# A nanobody against an RNase H domain

How can a nanobody grip a surface where greasy side chains lie among hydroxyls, exposed backbone and arginines? Covering the first pays, but burying the others without partners costs. That was the problem posed by this RNase H type-1 domain-containing protein from Chloroflexota. Every structure and binding change here was computed, not observed.

The target: MEGRESCKLVTIMWNFHKVRLARVWVFCDGGLSVADYGDAPRPAPALEFSPGCGALVRNDDGAILDWAWRTLPQVTSVEAEYAGLLLGVELARRQATNEVIFVMDSAVVVGQMTGRFAVNSPRLRRWYRQACEATQRLPKVGFRHVPRAWNPLADALARQAGLPWAALRAQLEKE

The starting nanobody: QVQLQESGGGLVQPGGSLRLSCAASGTNIRYNVVGWYRQAPGKERELVASILDSGDTAYAESVEGRFTISRDNVKNTLYLQMNSLKPEDTAMYYCRDDRTDSWGQGTQVTVSS

This is the structural model for those sequences.
């Protein structure tokens, strides 16, 4: 038996006071966390840092609401960007919001997710399908492409290797 | 120091062709995500074509089938072959190396009768 009227009233009152954000901004990035190769060939797998992805959520005032990072298996840089988007979806699902805007510095991923680019690569098609399925479970979704310099915290989260965690955490807490 | 220099723009009639070149120095474009962007007056800069680090190519739907991106690893040069040009392809075209976040100065393409 559900609790008496007091259990129902507590649930109803709590739901009526819940605040819903108009939108959140989810900054996503992924990459290989490696130095510029210049003329050198790609490093052997045993010598690379692990690929990684990162995401953070901001409100309209720019305050950081959540953030995360993840190491990845061996993937290309564009596949890592898709992994960043999927991580961003995980964070967005925790938000009570009417709209989610994904902010990314990959013109290819944004172009494919907005229908401006065809997805002809078999490797990318699997990632694209997963991203489409994941974003369909969110409320209204939009995408914004930005220069890499405008996405520094997501880039730092994606690169986690070689970065002092204390400094990164302090930067995230300061913002 | 990374430098990208575009060339090959010009005035062409609808249906015509142009080949853009982007000579790179200070970076080896063979291993990078590289691409061509364009910006028409009053509009935002948009990606037109890219060669991905997988080696796959990607094209905006508006140019697919008409434009071909390629690179010459010996000359460290990126190309864009533009066929069946339309007035809406009129824009300043920029080369970009995604790894270094480097841009060229641009080359103007004008498609007009």

Numbering runs sequentially along each chain, not by an antibody scheme. Substitutions were always in the binder, and each mutant was built on the best design so far, the incumbent.

## The three CDRs

Predicted binding after p.Asn32Arg + p.Val33Thr deteriorated sharply. In CDR1, Asn32 had made no lasting contact and Val33 only grazed the target's Ser77. The mutant could not be placed reliably, and those sparse contacts did not explain why.

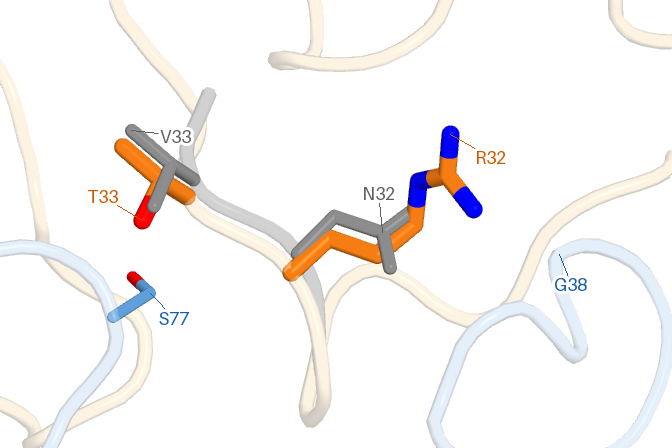
Here p.Asn32Arg + p.Val33Thr appears near target Gly38 and Ser77, with old side chains gray, new ones orange and target residues blue. The close-ups each come from a single predicted structure, whose polar contacts are dashed; only those that persist from model to model count as bonds in the text.

The calculation put p.Tyr59Asp + p.Asp98Ser far below the incumbent, with no dependable pose. Tyr59 in CDR2 had brushed target Arg116, Phe117 and Ala118, while Asp98 in CDR3 had held target Arg148 through a salt bridge and a backbone hydrogen bond. Serine cannot supply that charge, a plausible cost, though either substitution could have been responsible.

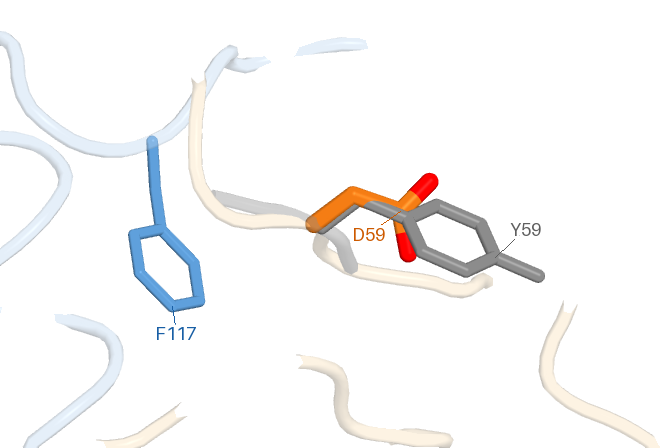
The substitution p.Tyr59Asp is shown beside target Phe117.

The p.Ser50Asn + p.Asp53Tyr mutant was expected to show much weaker binding. In CDR2, Ser50 had just reached target Val108, whereas Asp53 hydrogen-bonded to target Ser77, including its backbone. No convincing complex emerged, perhaps because a bulky ring could not replace that compact carboxylate.

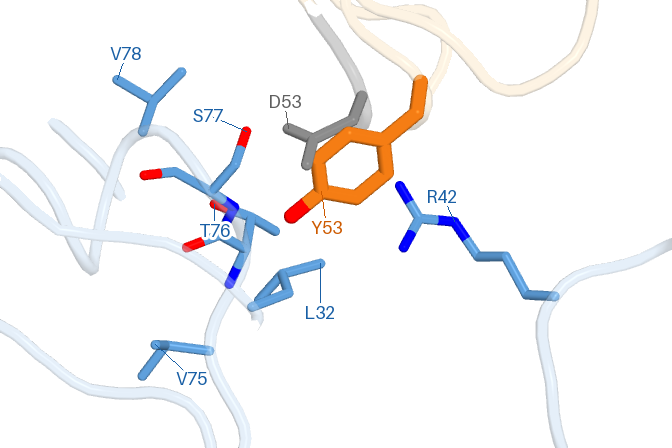
Laid onto the earlier pose, p.Asp53Tyr is shown near target Leu32, Arg42 and Val75 to Val78.

## CDR2 and the Phe117 loop

By prediction, p.Tyr59Val bound more tightly and became the incumbent. Valine skimmed target Arg116, Phe117 and Ala118 just as tyrosine had, so contacts did not account for the gain. Its branched side chain may have suited the binder's local backbone.

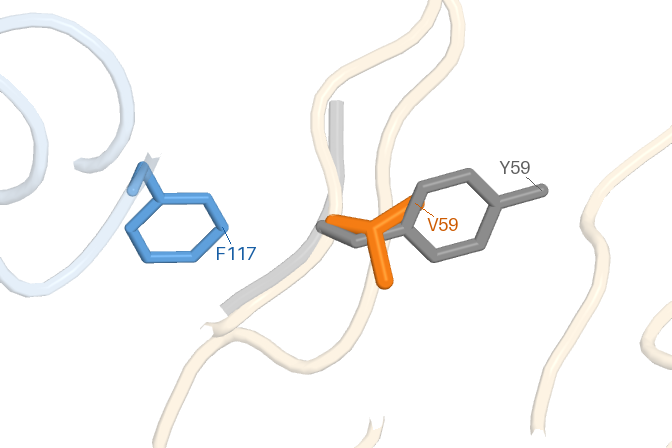
The substitution p.Tyr59Val is shown beside target Phe117.

The computed verdict on p.Ser54Asn + p.Asp56Asn was much poorer binding. Ser54 had lain lightly against target Thr76, and Asp56 had packed and hydrogen-bonded with target Ser121. The mutant gave no trustworthy pose, leaving the effects of enlarging one residue and neutralizing the other unresolved.

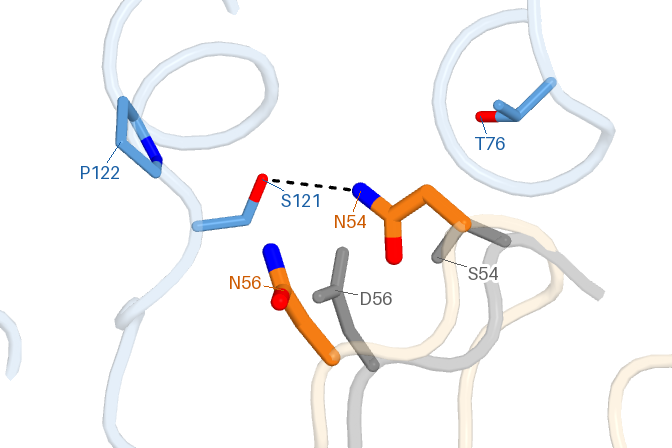
The pair p.Ser54Asn + p.Asp56Asn is shown with target Thr76, Ser121 and Pro122.

Modelled binding after p.Ser50Ala + p.Ala58Leu improved, and both were carried forward. Ala58 had rested on target Phe117 alone, but leucine also reached Val108, plausibly covering more nonpolar surface. Position 50 gave up its faint touch on Val108. Elsewhere, binder Asp101 settled against target Arg148, and binder Asp56 stopped packing on Ser121.

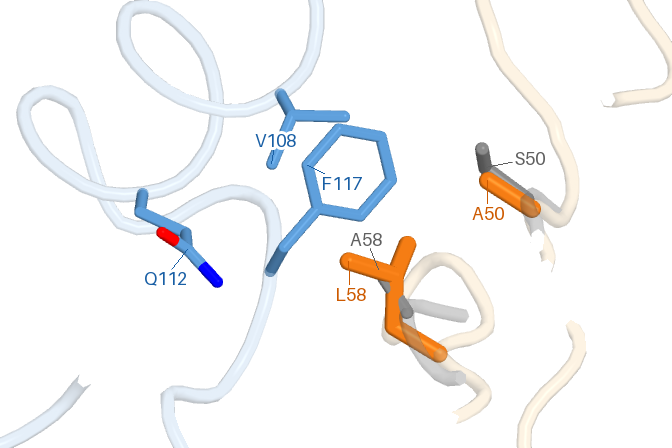
The pair p.Ser50Ala + p.Ala58Leu is shown with target Val108, Gln112 and Phe117.

The model placed p.Ser54Ala + p.Leu58Asp far beneath the incumbent. Ala54 only brushed target Thr76 and Arg123. In a shifted pose, Asp58 stayed against Phe117 but left Val108, hydrogen-bonding to target Gln112 and the backbone of Asn120. Binder Asp56 regained its packing, while Leu52 lost target Val78 and Asp101 lost Arg148. The new hydrogen bonds probably could not repay the loss of hydrophobic cover and the desolvation of a charge.

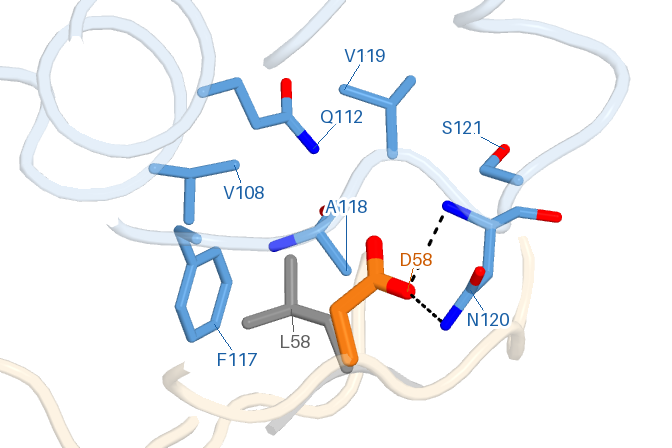
The substitution p.Leu58Asp is shown among target Val108, Gln112 and Phe117 to Ser121.

The p.Asp53Asn + p.Val59Lys mutant was forecast to show far weaker binding, and its pose was uncertain. Asp53 had packed on target Thr76 and Ser77 and hydrogen-bonded to the latter, while Val59 merely grazed Phe117. Asparagine keeps aspartate's shape but swaps an acceptor for a donor and drops the charge. That may have mattered, as may the added lysine.

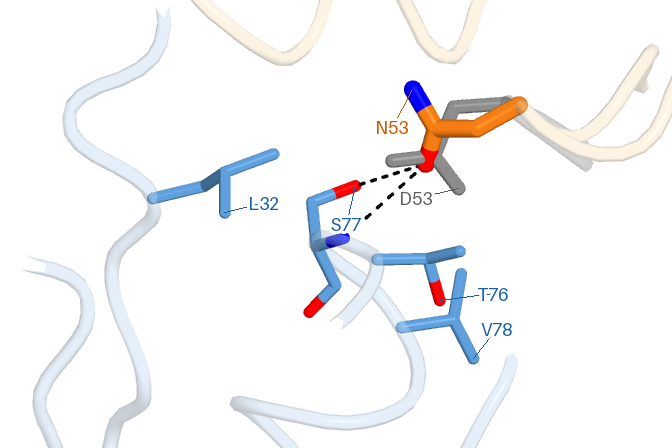
The substitution p.Asp53Asn is shown with target Leu32, Thr76, Ser77 and Val78.

## Around Val108

According to the model, p.Val33Ile + p.Leu58Ala bound less tightly. Isoleucine, like valine, only skirted target Ser77 and Val78, while Ala58 kept Phe117 but fell short of Val108. Binder Asp56 and Glu61 gained packing, but Asp53 lost Thr76, and Arg99 and Asp101 lost contacts with Arg148. This again suggested that leucine's reach was useful.

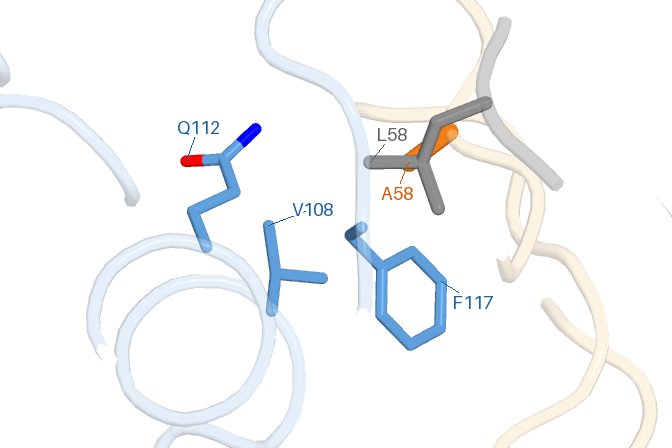
The substitution p.Leu58Ala is shown with target Val108, Gln112 and Phe117.

For p.Leu52Ile + p.Leu58Phe, the prediction was far poorer binding, without a settled pose. Leu52 had packed on target Val78 and Val108, and Leu58 on Val108 and Phe117. Both replacements were hydrophobic, so shape was the likelier trouble, whether isoleucine's earlier branch or phenylalanine's broad ring.

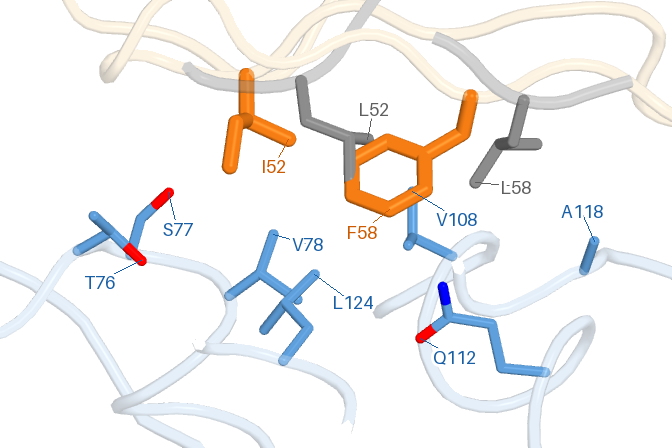
The pair p.Leu52Ile + p.Leu58Phe is shown with target residues including Val78, Val108 and Leu124.

## Thr76 to Val78 and their neighbours

Computed binding after p.Tyr31Gly + p.Ser54Leu improved, making this the incumbent. Tyr31 in CDR1 had originally packed on target Pro41 and Arg42, but by now had no stable contact, and glycine made none either. Where Ser54 had grazed target Thr76, leucine packed on both Thr76 and Arg123, presumably using their nonpolar carbons. Binder Asp53 gained a hydrogen bond to the backbone of target Val78, although Leu52 left Val78 and Asp56 lost its bond to Ser121. The contacts pointed to Leu54, but glycine may have contributed.

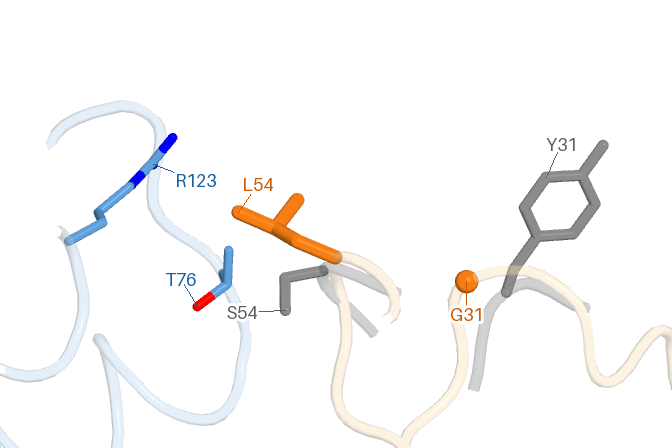
The pair p.Tyr31Gly + p.Ser54Leu is shown with target Thr76 and Arg123.

The calculation ranked p.Val33Phe + p.Leu52Phe far below the incumbent and found no credible pose. Val33 had sat at the fringe of target Ser77 and Val78, with Leu52 against Val108. The rings may have overfilled that space.

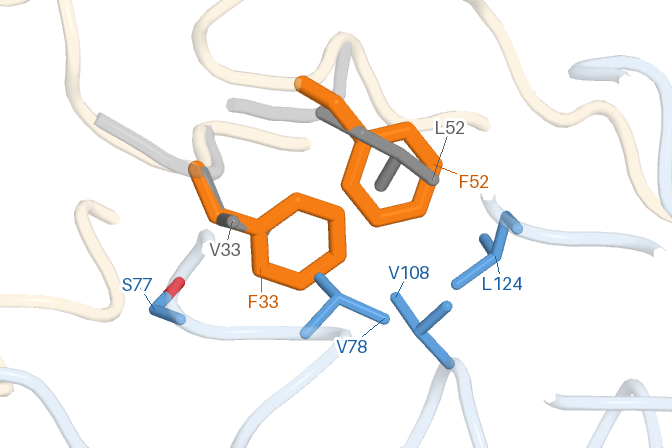
Laid onto the earlier pose, p.Val33Phe + p.Leu52Phe is shown with target Ser77, Val78, Val108 and Leu124.

Much weaker binding was expected of p.Val33Thr + p.Leu54Ser. Threonine kept valine's glancing contacts, but serine gave up the packing on target Thr76 and Arg123. Binder Asp53 lost its bond to Val78, and the returning contacts of Leu52 with Val78 and Asp56 with Ser121 apparently did not compensate. This supported Leu54, with the caveat that both mutants carrying Thr33 fared badly.

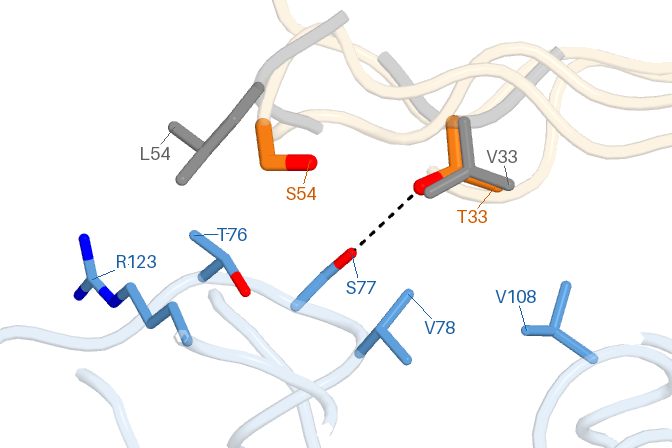
The pair p.Val33Thr + p.Leu54Ser is shown with target Thr76 to Val78, Val108 and Arg123.

The p.Asp53Val mutant was predicted to bind far less tightly, and had no reliable pose. Aspartate had hydrogen-bonded to target Ser77 and to the backbone at Ser77 and Val78, which valine's side chain cannot do. This lone substitution isolated the importance of position 53 and fitted the earlier losses with tyrosine and asparagine.

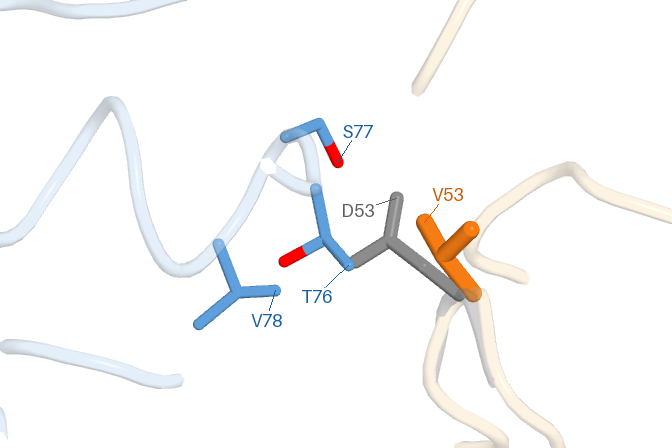
Laid onto the earlier pose, p.Asp53Val is shown with target Thr76, Ser77 and Val78.

The modelled result for p.Leu52Tyr + p.Thr57Tyr was much poorer binding, with the complex left ill defined. Leu52 had packed on target Val108, while Thr57 barely reached Asn120. Like isoleucine and phenylalanine, tyrosine may have fitted position 52 badly, although none was tried alone.

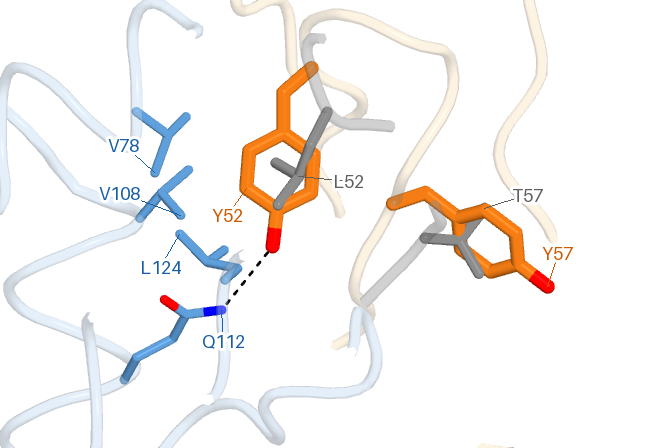
The pair p.Leu52Tyr + p.Thr57Tyr is shown with target Val78, Val108, Gln112 and Leu124.

## The whole interface

The best design carried p.Tyr31Gly + p.Ser50Ala + p.Ser54Leu + p.Ala58Leu + p.Tyr59Val. It was predicted to bind far better than the start, through a confidently modelled interface.

Its sequence: QVQLQESGGGLVQPGGSLRLSCAASGTNIRGNVVGWYRQAPGKERELVAAILDLGDTLVAESVEGRFTISRDNVKNTLYLQMNSLKPEDTAMYYCRDDRTDSWGQGTQVTVSS

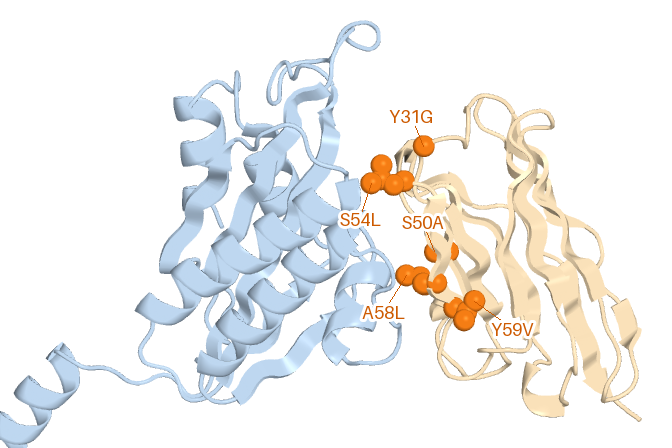
The final complex is shown with the target pale blue, the binder pale orange and the substituted side chains as orange spheres.

So what did this target want? The predictions favored a CDR2 with aspartate at 53, hydrogen-bonding to target Ser77 and the Val78 backbone, surrounded by leucines: 52 on Val108, 54 on Thr76 and Arg123, and 58 spanning Val108 and Phe117. Valine was preferred to tyrosine at 59.

The binder's framework, never varied, added Tyr37, Leu47 and Ala60 over the target's Ala107, Val108 and Phe117 patch, plus a backbone hydrogen bond from Glu61 to Arg116. In CDR3, Asp98 paired with target Arg148, which also lay against binder Asp101 and near the like charge of binder Arg96.

Above all, the predictions argued against replacing Asp53. More tentatively, since these substitutions came in pairs, they disfavored aromatic rings at 52 or 58, charge at 58 or 59, shrinking Leu54 or Leu58, and disturbing Val33 or Asp98.